# Nanobody variants against a head decoration protein

Target, head decoration protein: MNVKTETVTATKEILYNDHYVGKPYTVSATGVTANSEGKKIVPAGTILPANDATAEGVLLFDTNVTDGDRTATIVIHGFIKSAALPAAPAAEAKTALKDIQFIG

Starting nanobody: EVQLVESGGRLVRTGGSLRLSCAASGFISNLYNVGWFRQAPGKEREVVAAITLFDGDTTHASFVKGRFTISRDNAKNTVYLQMNSLKPEDTAVYYCAASKRIGSATAKFFKYWGQGTQVTVSS

Predicted structure:
Amino acid sequence: MNVKTETVTATKEILYNDHYVGKPYTVSATGVTANSEGKKIVPAGTILPANDATAEGVLLFDTNVTDGDRTATIVIHGFIKSAALPAAPAAEAKTALKDIQFIG
Amino acid sequence: EVQLVESGGRLVRTGGSLRLSCAASGFISNLYNVGWFRQAPGKEREVVAAITLFDGDTTHASFVKGRFTISRDNAKNTVYLQMNSLKPEDTAVYYCAASKRIGSATAKFFKYWGQGTQVTVSS
């Protein structure tokens, strides 16, 4: 039986390369807007907890919080494609995220 | 800094319609959400509707029940609140607000506020 793997689409689209450190982070469902399918998705590249001086990391993958808070991975060290983010990183967020280089 | 300026509030009759506008300027590319809030005399400020800027997904408070619709025009950096079938209980100051936090459901997570626009609905 041949094993078929999904290419590219299963990878970390926000990462510039494979050199990163992630850590667990509980993504809050509170106030997340539901899409047309009724799902509450926090997109990859979201700066958490906020795009400001409180920033702790960058969400690695789309995270579905429809049924409540979810543990996911935030990038705390590495190289991130600025153009792949849902919003431009704020200057104070970049300062807080000292170990992340935003490329592009 | 972000500046928000509301417009369009006025006196209307019960059953009437009104569109509010929120013009945004300054460093707006960092924002995740814009919302409309309202505050009636003697009441706490409450969320009416919100839009997530990167995908345009919206939510509306249950008390508007299809009567109000939030929308946006990215070319003009403007967010709208279309208000139909207005009732006297919709009388309030309406505020536009913005947040750098995804999923901000309450006023305390919105850091940028307009001055407000008065909507008065007469019987």

The site consists mostly of target loops, around T30–N35, V42–P43, P49–D52 and P86–A90, together with strand residues G45–I47 and the helical E92. Numbering is sequential along each chain and follows no antibody scheme. Changes are always in the binder. All structures and outcomes are computed, so experiments might show something different.

## 1. Positions 32 and 101

The first mutant combines Y to F at position 32 (CDR1) with R to N at position 101 (CDR3). Y32 lies against target T46, N51 and A87 and hydrogen-bonds to the I47 backbone; R101 grazes target P49 and A50. The pair is computed to be strongly unfavorable, with no reliable placement of the binder. Losing the tyrosine hydroxyl may be responsible, but neither change is isolated.

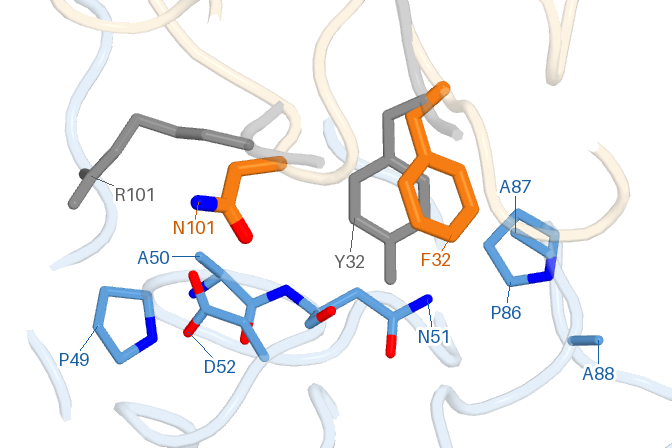
Changes to F32 and N101, overlaid on the earlier pose near target P49–D52 and P86–A88, with old side chains gray, new ones orange and target residues blue. These views use one predicted model apiece and draw its polar contacts as dashes; only those that persist from model to model count as bonds in the text.

## 2. Position 32

Y to V at position 32 replaces the ring lying against target T46, N51 and A87. The computed effect is strongly unfavorable, and no dependable complex emerges. Valine is probably too short to fill this space and cannot bond to target I47 through its side chain.

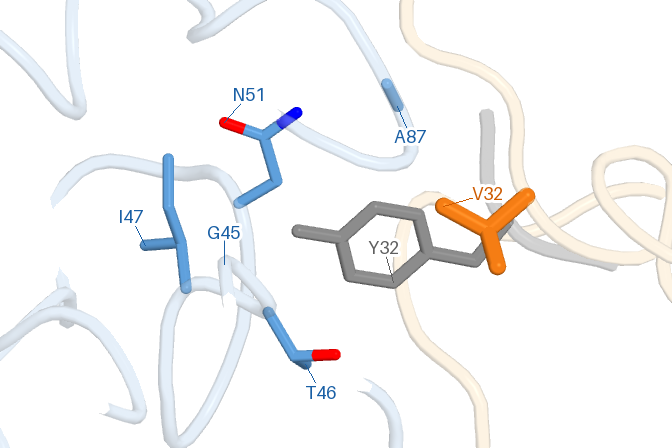
Y to V at position 32, overlaid on the earlier pose near target G45–I47.

## 3. Position 57

D to H at position 57 alters a CDR2 residue resting on target T33 and N35. It is computed to be about neutral and is not kept. Histidine retains both contacts and adds target A34, while binder N30 gains a hydrogen bond to the target A88 backbone. Extra contacts need not improve predicted binding.

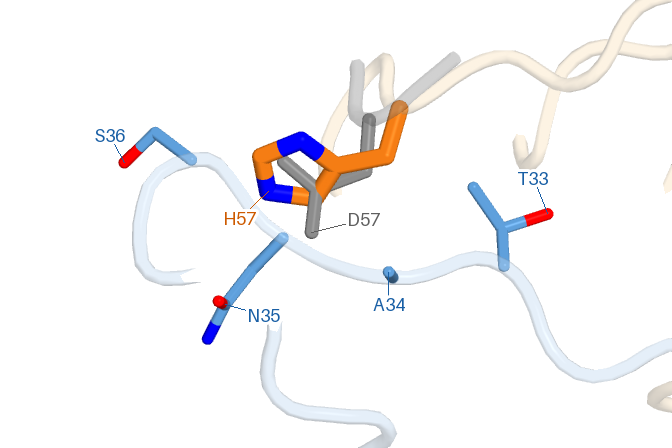
D to H at position 57 beside target T33–S36.

## 4. Position 29

S to W at position 29 changes a CDR1 residue whose backbone hydrogen-bonds to that of target A88. The mutant is computed to be strongly unfavorable, and its placement is uncertain. A bulky ring may be hard to accommodate where the backbones meet.

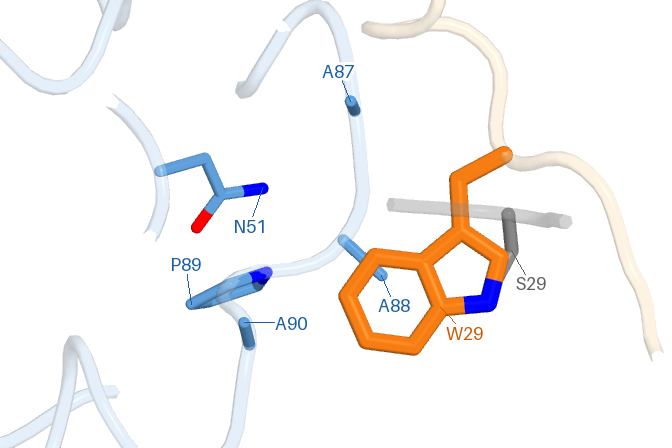
S to W at position 29, overlaid on the earlier pose near target A87–A90.

## 5. Position 32

Y to L at position 32 replaces the side chain bonded to target I47. This is computed to be strongly unfavorable, leaving no credible bound arrangement. Hydrophobic bulk alone apparently cannot replace a flat ring tipped with a hydroxyl.

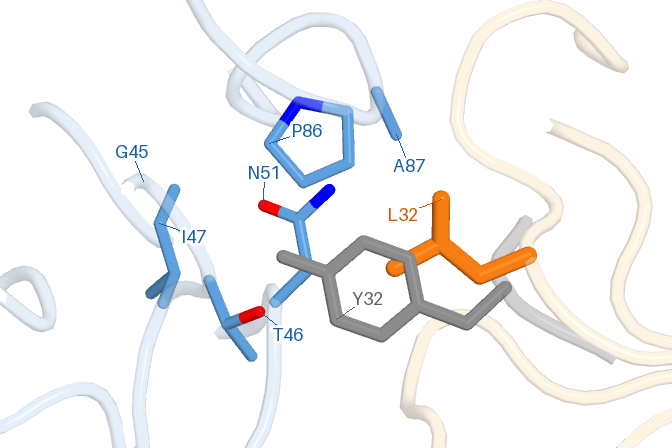
Y to L at position 32, overlaid on the earlier pose near target T46, I47 and N51.

## 6. Position 54

F to I at position 54 replaces a CDR2 ring contacting target P43 and P86. The computed result is strongly unfavorable. Isoleucine reaches only P86. Aromatic faces pack well against prolines, and spanning both probably takes a ring.

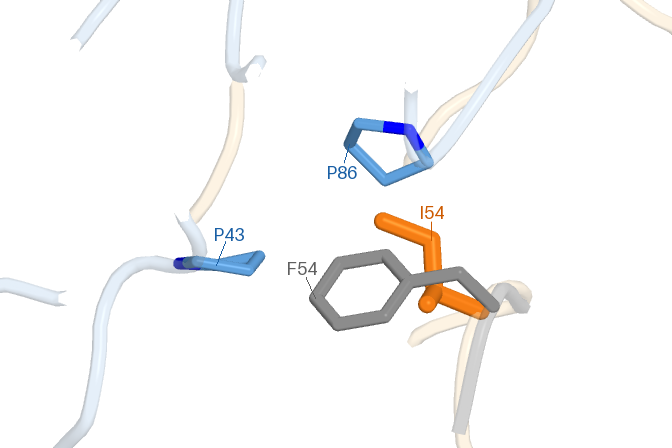
F to I at position 54 beside target P43 and P86.

## 7. Positions 32, 54 and 57

This mutant carries Y to A at position 32, F to W at position 54 and D to S at position 57. The original residues meet the target around T46, P43 and T33, respectively. Together the changes are computed to be strongly unfavorable, without a reliable complex. Losing Y32 could suffice, so the others cannot be judged.

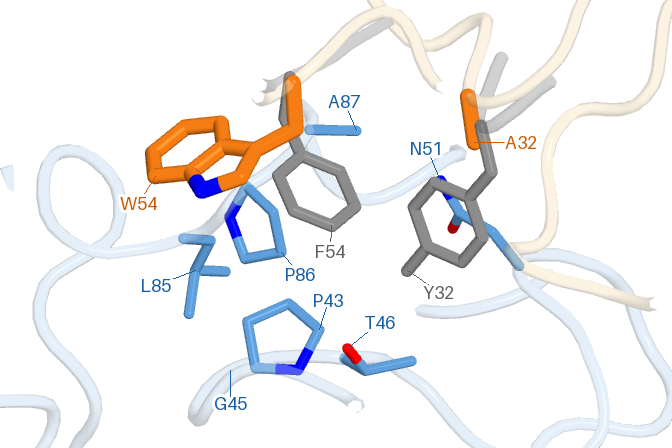
Changes to A32 and W54, overlaid on the earlier pose near target P43, T46 and P86.

## 8. Position 30

N to S at position 30 shortens a CDR1 residue that touches target A90 and bonds through its backbone to target N51. Computed to be favorable, this mutant becomes the best design so far. Serine keeps both contacts. Elsewhere, binder S104 gains a backbone hydrogen bond with target G31, binder F109 meets target T30, and binder D57 leaves target T33. The benefit may reflect a small shift in seating.

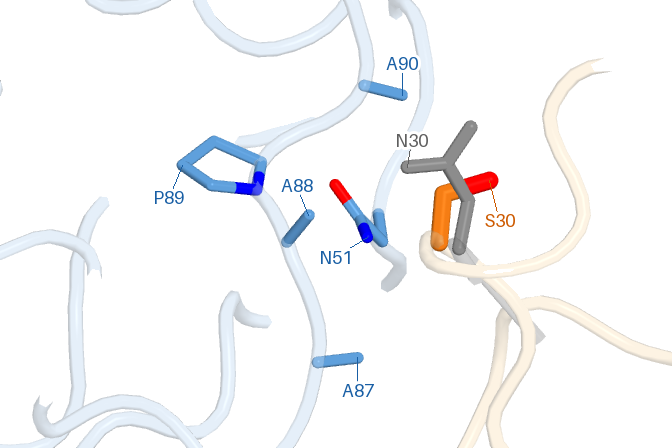
N to S at position 30 beside target N51 and A87–A90.

## 9. Positions 27 and 32

F to A at position 27 accompanies Y to N at position 32. F27 has no persistent target contact, whereas Y32 sits against the target strand. The combination is computed to be strongly unfavorable, with no trustworthy placement. Asparagine can hydrogen-bond but probably lacks tyrosine's reach; losing F27 might also disturb CDR1.

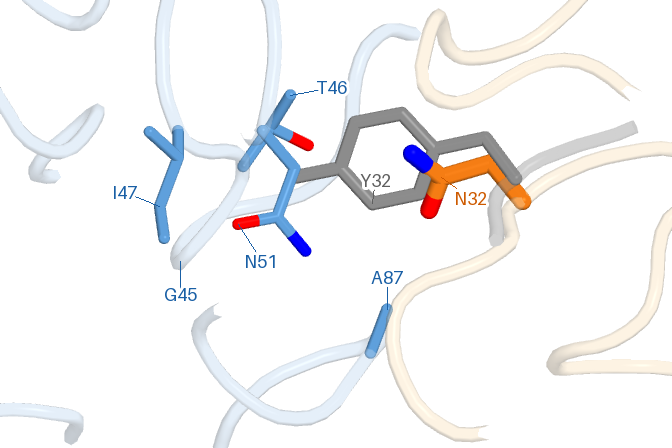
Y to N at position 32 beside target G45–I47, N51 and A87.

## 10. Positions 52, 54 and 100

The changes are T to G at position 52, F to Y at position 54 and K to L at position 100. T52 grazes target T33, and F54 spans target P43 and P86. K100, in CDR3, forms a salt bridge with target E92 and meets N51 through packing and a backbone hydrogen bond. The set is computed to be about neutral and is dropped.

Y54 retains both prolines and L100 retains target N51, suggesting that the lost salt bridge is dispensable, though effects could cancel. G52 makes no lasting contact. Binder D57 gains target A34, while binder S30 and F109 lose their packing.

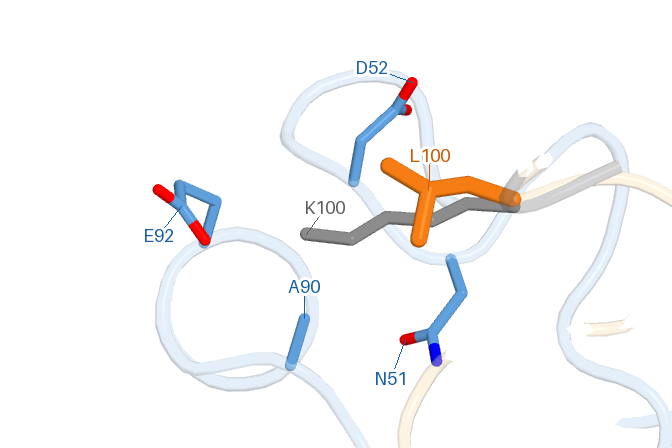
K to L at position 100 beside target N51, D52 and E92.

## 11. Positions 30 and 100

S to I at position 30 joins K to L at position 100. Both old residues bond to target N51 through their backbones; S30 also touches target A90, and K100 pairs with target E92. The computed effect is favorable, and both changes carry forward.

The backbone bonds persist and I30 adds packing against target A88. The salt bridge disappears, as do contacts made by binder T59, S104 and F109. Better hydrophobic coverage of the target's alanines is a plausible reason, though neither change is tested alone.

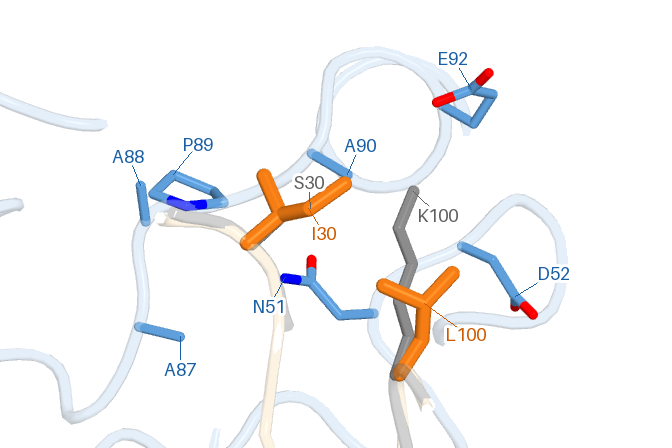
Changes to I30 and L100 beside target N51, A88, A90 and E92.

## 12. Position 29

S to Y at position 29 enlarges the residue paired with the target A88 backbone. It is computed to be unfavorable. The hydrogen bond survives, so the contacts do not explain the loss, although tryptophan also suggests that large rings fit poorly here.

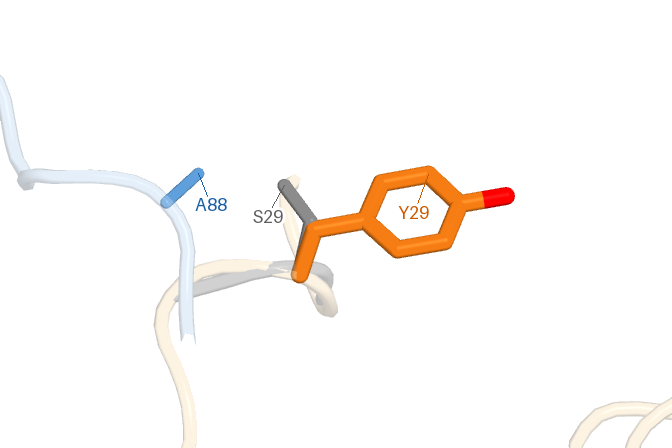
S to Y at position 29 beside target A88.

## 13. Position 104

S to E at position 104 changes a CDR3 residue now only brushing target G31. The computed outcome is essentially unchanged, and serine stays. Glutamate forms a backbone-to-backbone hydrogen bond with target T30, apparently of little net value alone.

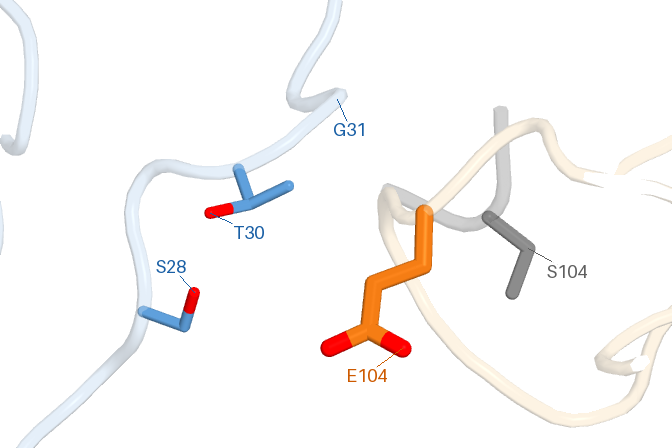
S to E at position 104 beside target S28, T30 and G31.

## 14. Positions 31, 100 and 105

This mutant has L to G at position 31, L to R at position 100 and A to K at position 105. L31 and A105 lightly touch target A87 and G31, respectively, while L100 holds target N51. The changes are computed to be strongly unfavorable, and the binder cannot be placed reliably. Glycine may loosen CDR1, or the long cationic side chains may fit poorly.

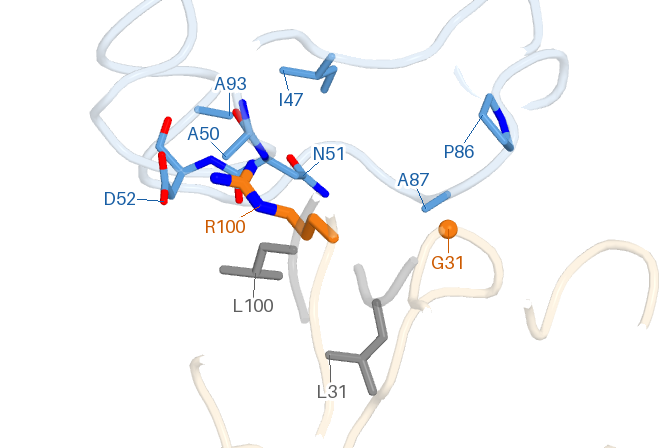
Changes to R100 and G31 in the binder, overlaid on the earlier pose near target N51, D52 and A87.

## 15. Positions 57, 104 and 105

Here D to S at position 57 accompanies S to E at position 104 and A to L at position 105. D57 rests on target T33 and N35; the other two skim target G31. The mutant is computed to be favorable and becomes the best design so far.

S57 touches and hydrogen-bonds to target T33, E104 pairs backbones with target T30, and L105 covers target G31. Binder T59 regains target T33, and binder I102 adds target V32. Since E104 alone is neutral, S57, L105 or the combination probably supplies the gain.

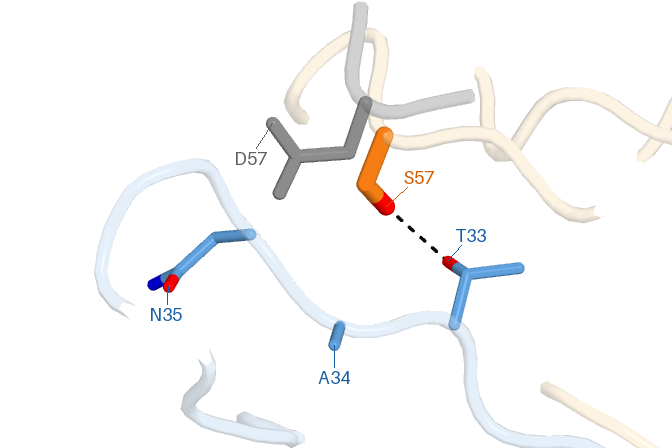
D to S at position 57 beside target T33–N35.

## 16. Positions 31, 55 and 100

L to A at position 31 comes with D to N at position 55 and L to F at position 100. L31 and D55 graze target A87 and N35, respectively, and L100 contacts target N51. The computed result is strongly unfavorable.

A31 and F100 preserve the local contacts, while N55 has no steady partner. Binder E104 gains packing on target T30, but the S57 hydrogen bond and the contacts of T59 with target T33 and I102 with target V32 vanish. The loops may have shifted, with no single change clearly responsible.

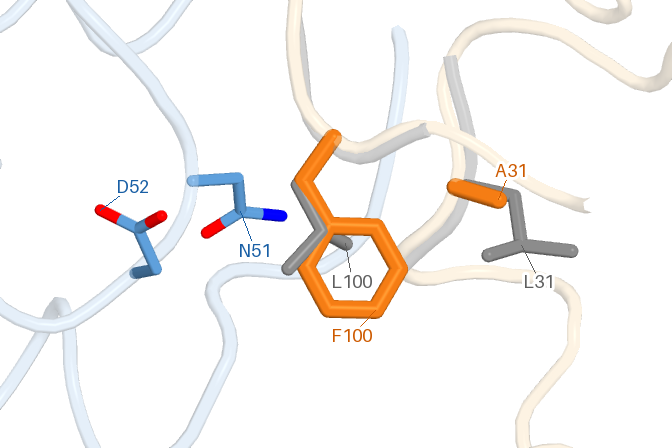
Changes to F100 and A31 with target N51 and D52.

## 17. Position 103

G to N at position 103 adds a side chain where CDR3 skims target T30–V32. It is computed to be about neutral and is not retained. Asparagine hydrogen-bonds to the target S28 backbone, binder S57 and T58 engage target A34, and binder E104 packs against target T30. Binder I102 loses target V32, perhaps offsetting these gains.

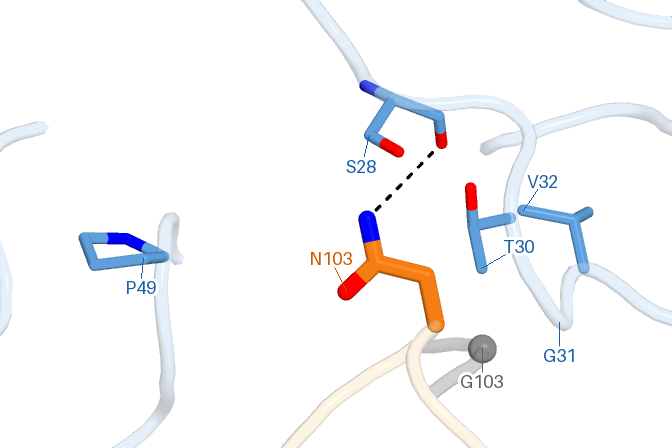
G to N at position 103 beside target S28 and T30–V32.

## The best design and what the predictions favor

Mutant 15 is the best overall, with predicted binding far more favorable than at the start and a confidently modelled interface. It carries the new residues I30, S57, L100, E104 and L105.

Final sequence: EVQLVESGGRLVRTGGSLRLSCAASGFISILYNVGWFRQAPGKEREVVAAITLFDGSTTHASFVKGRFTISRDNAKNTVYLQMNSLKPEDTAVYYCAASLRIGELTAKFFKYWGQGTQVTVSS

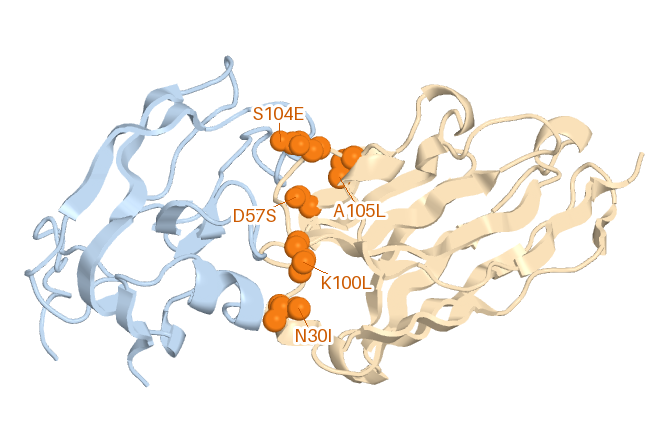
The final complex, with the target pale blue, the binder pale orange and side chains that differ from the start as orange spheres.

The predictions most clearly favor two aromatic anchors on the binder: Y32, lying on target T46, N51 and A87 and bonding to the I47 backbone, and a ring at position 54 spanning target P43 and P86. Backbone hydrogen bonds from binder positions 29, 30 and 100 hold target A88 and N51, with small serine preferred at 29 and isoleucine and leucine favored together at 30 and 100. A small hydrogen-bonding residue at 57, glutamate at 104 and leucine at 105 are favored as a group along target T30–T33, with binder I102 packing against target V32, V42 and T46.

The predictions argue against replacing Y32, removing the ring at 54 or placing large aromatics at 29. Shrinking L31 while enlarging L100 also fares poorly, though only tested alongside other changes. A salt bridge to target E92 appears unnecessary, and extra peripheral hydrogen bonds do not by themselves ensure better predicted binding.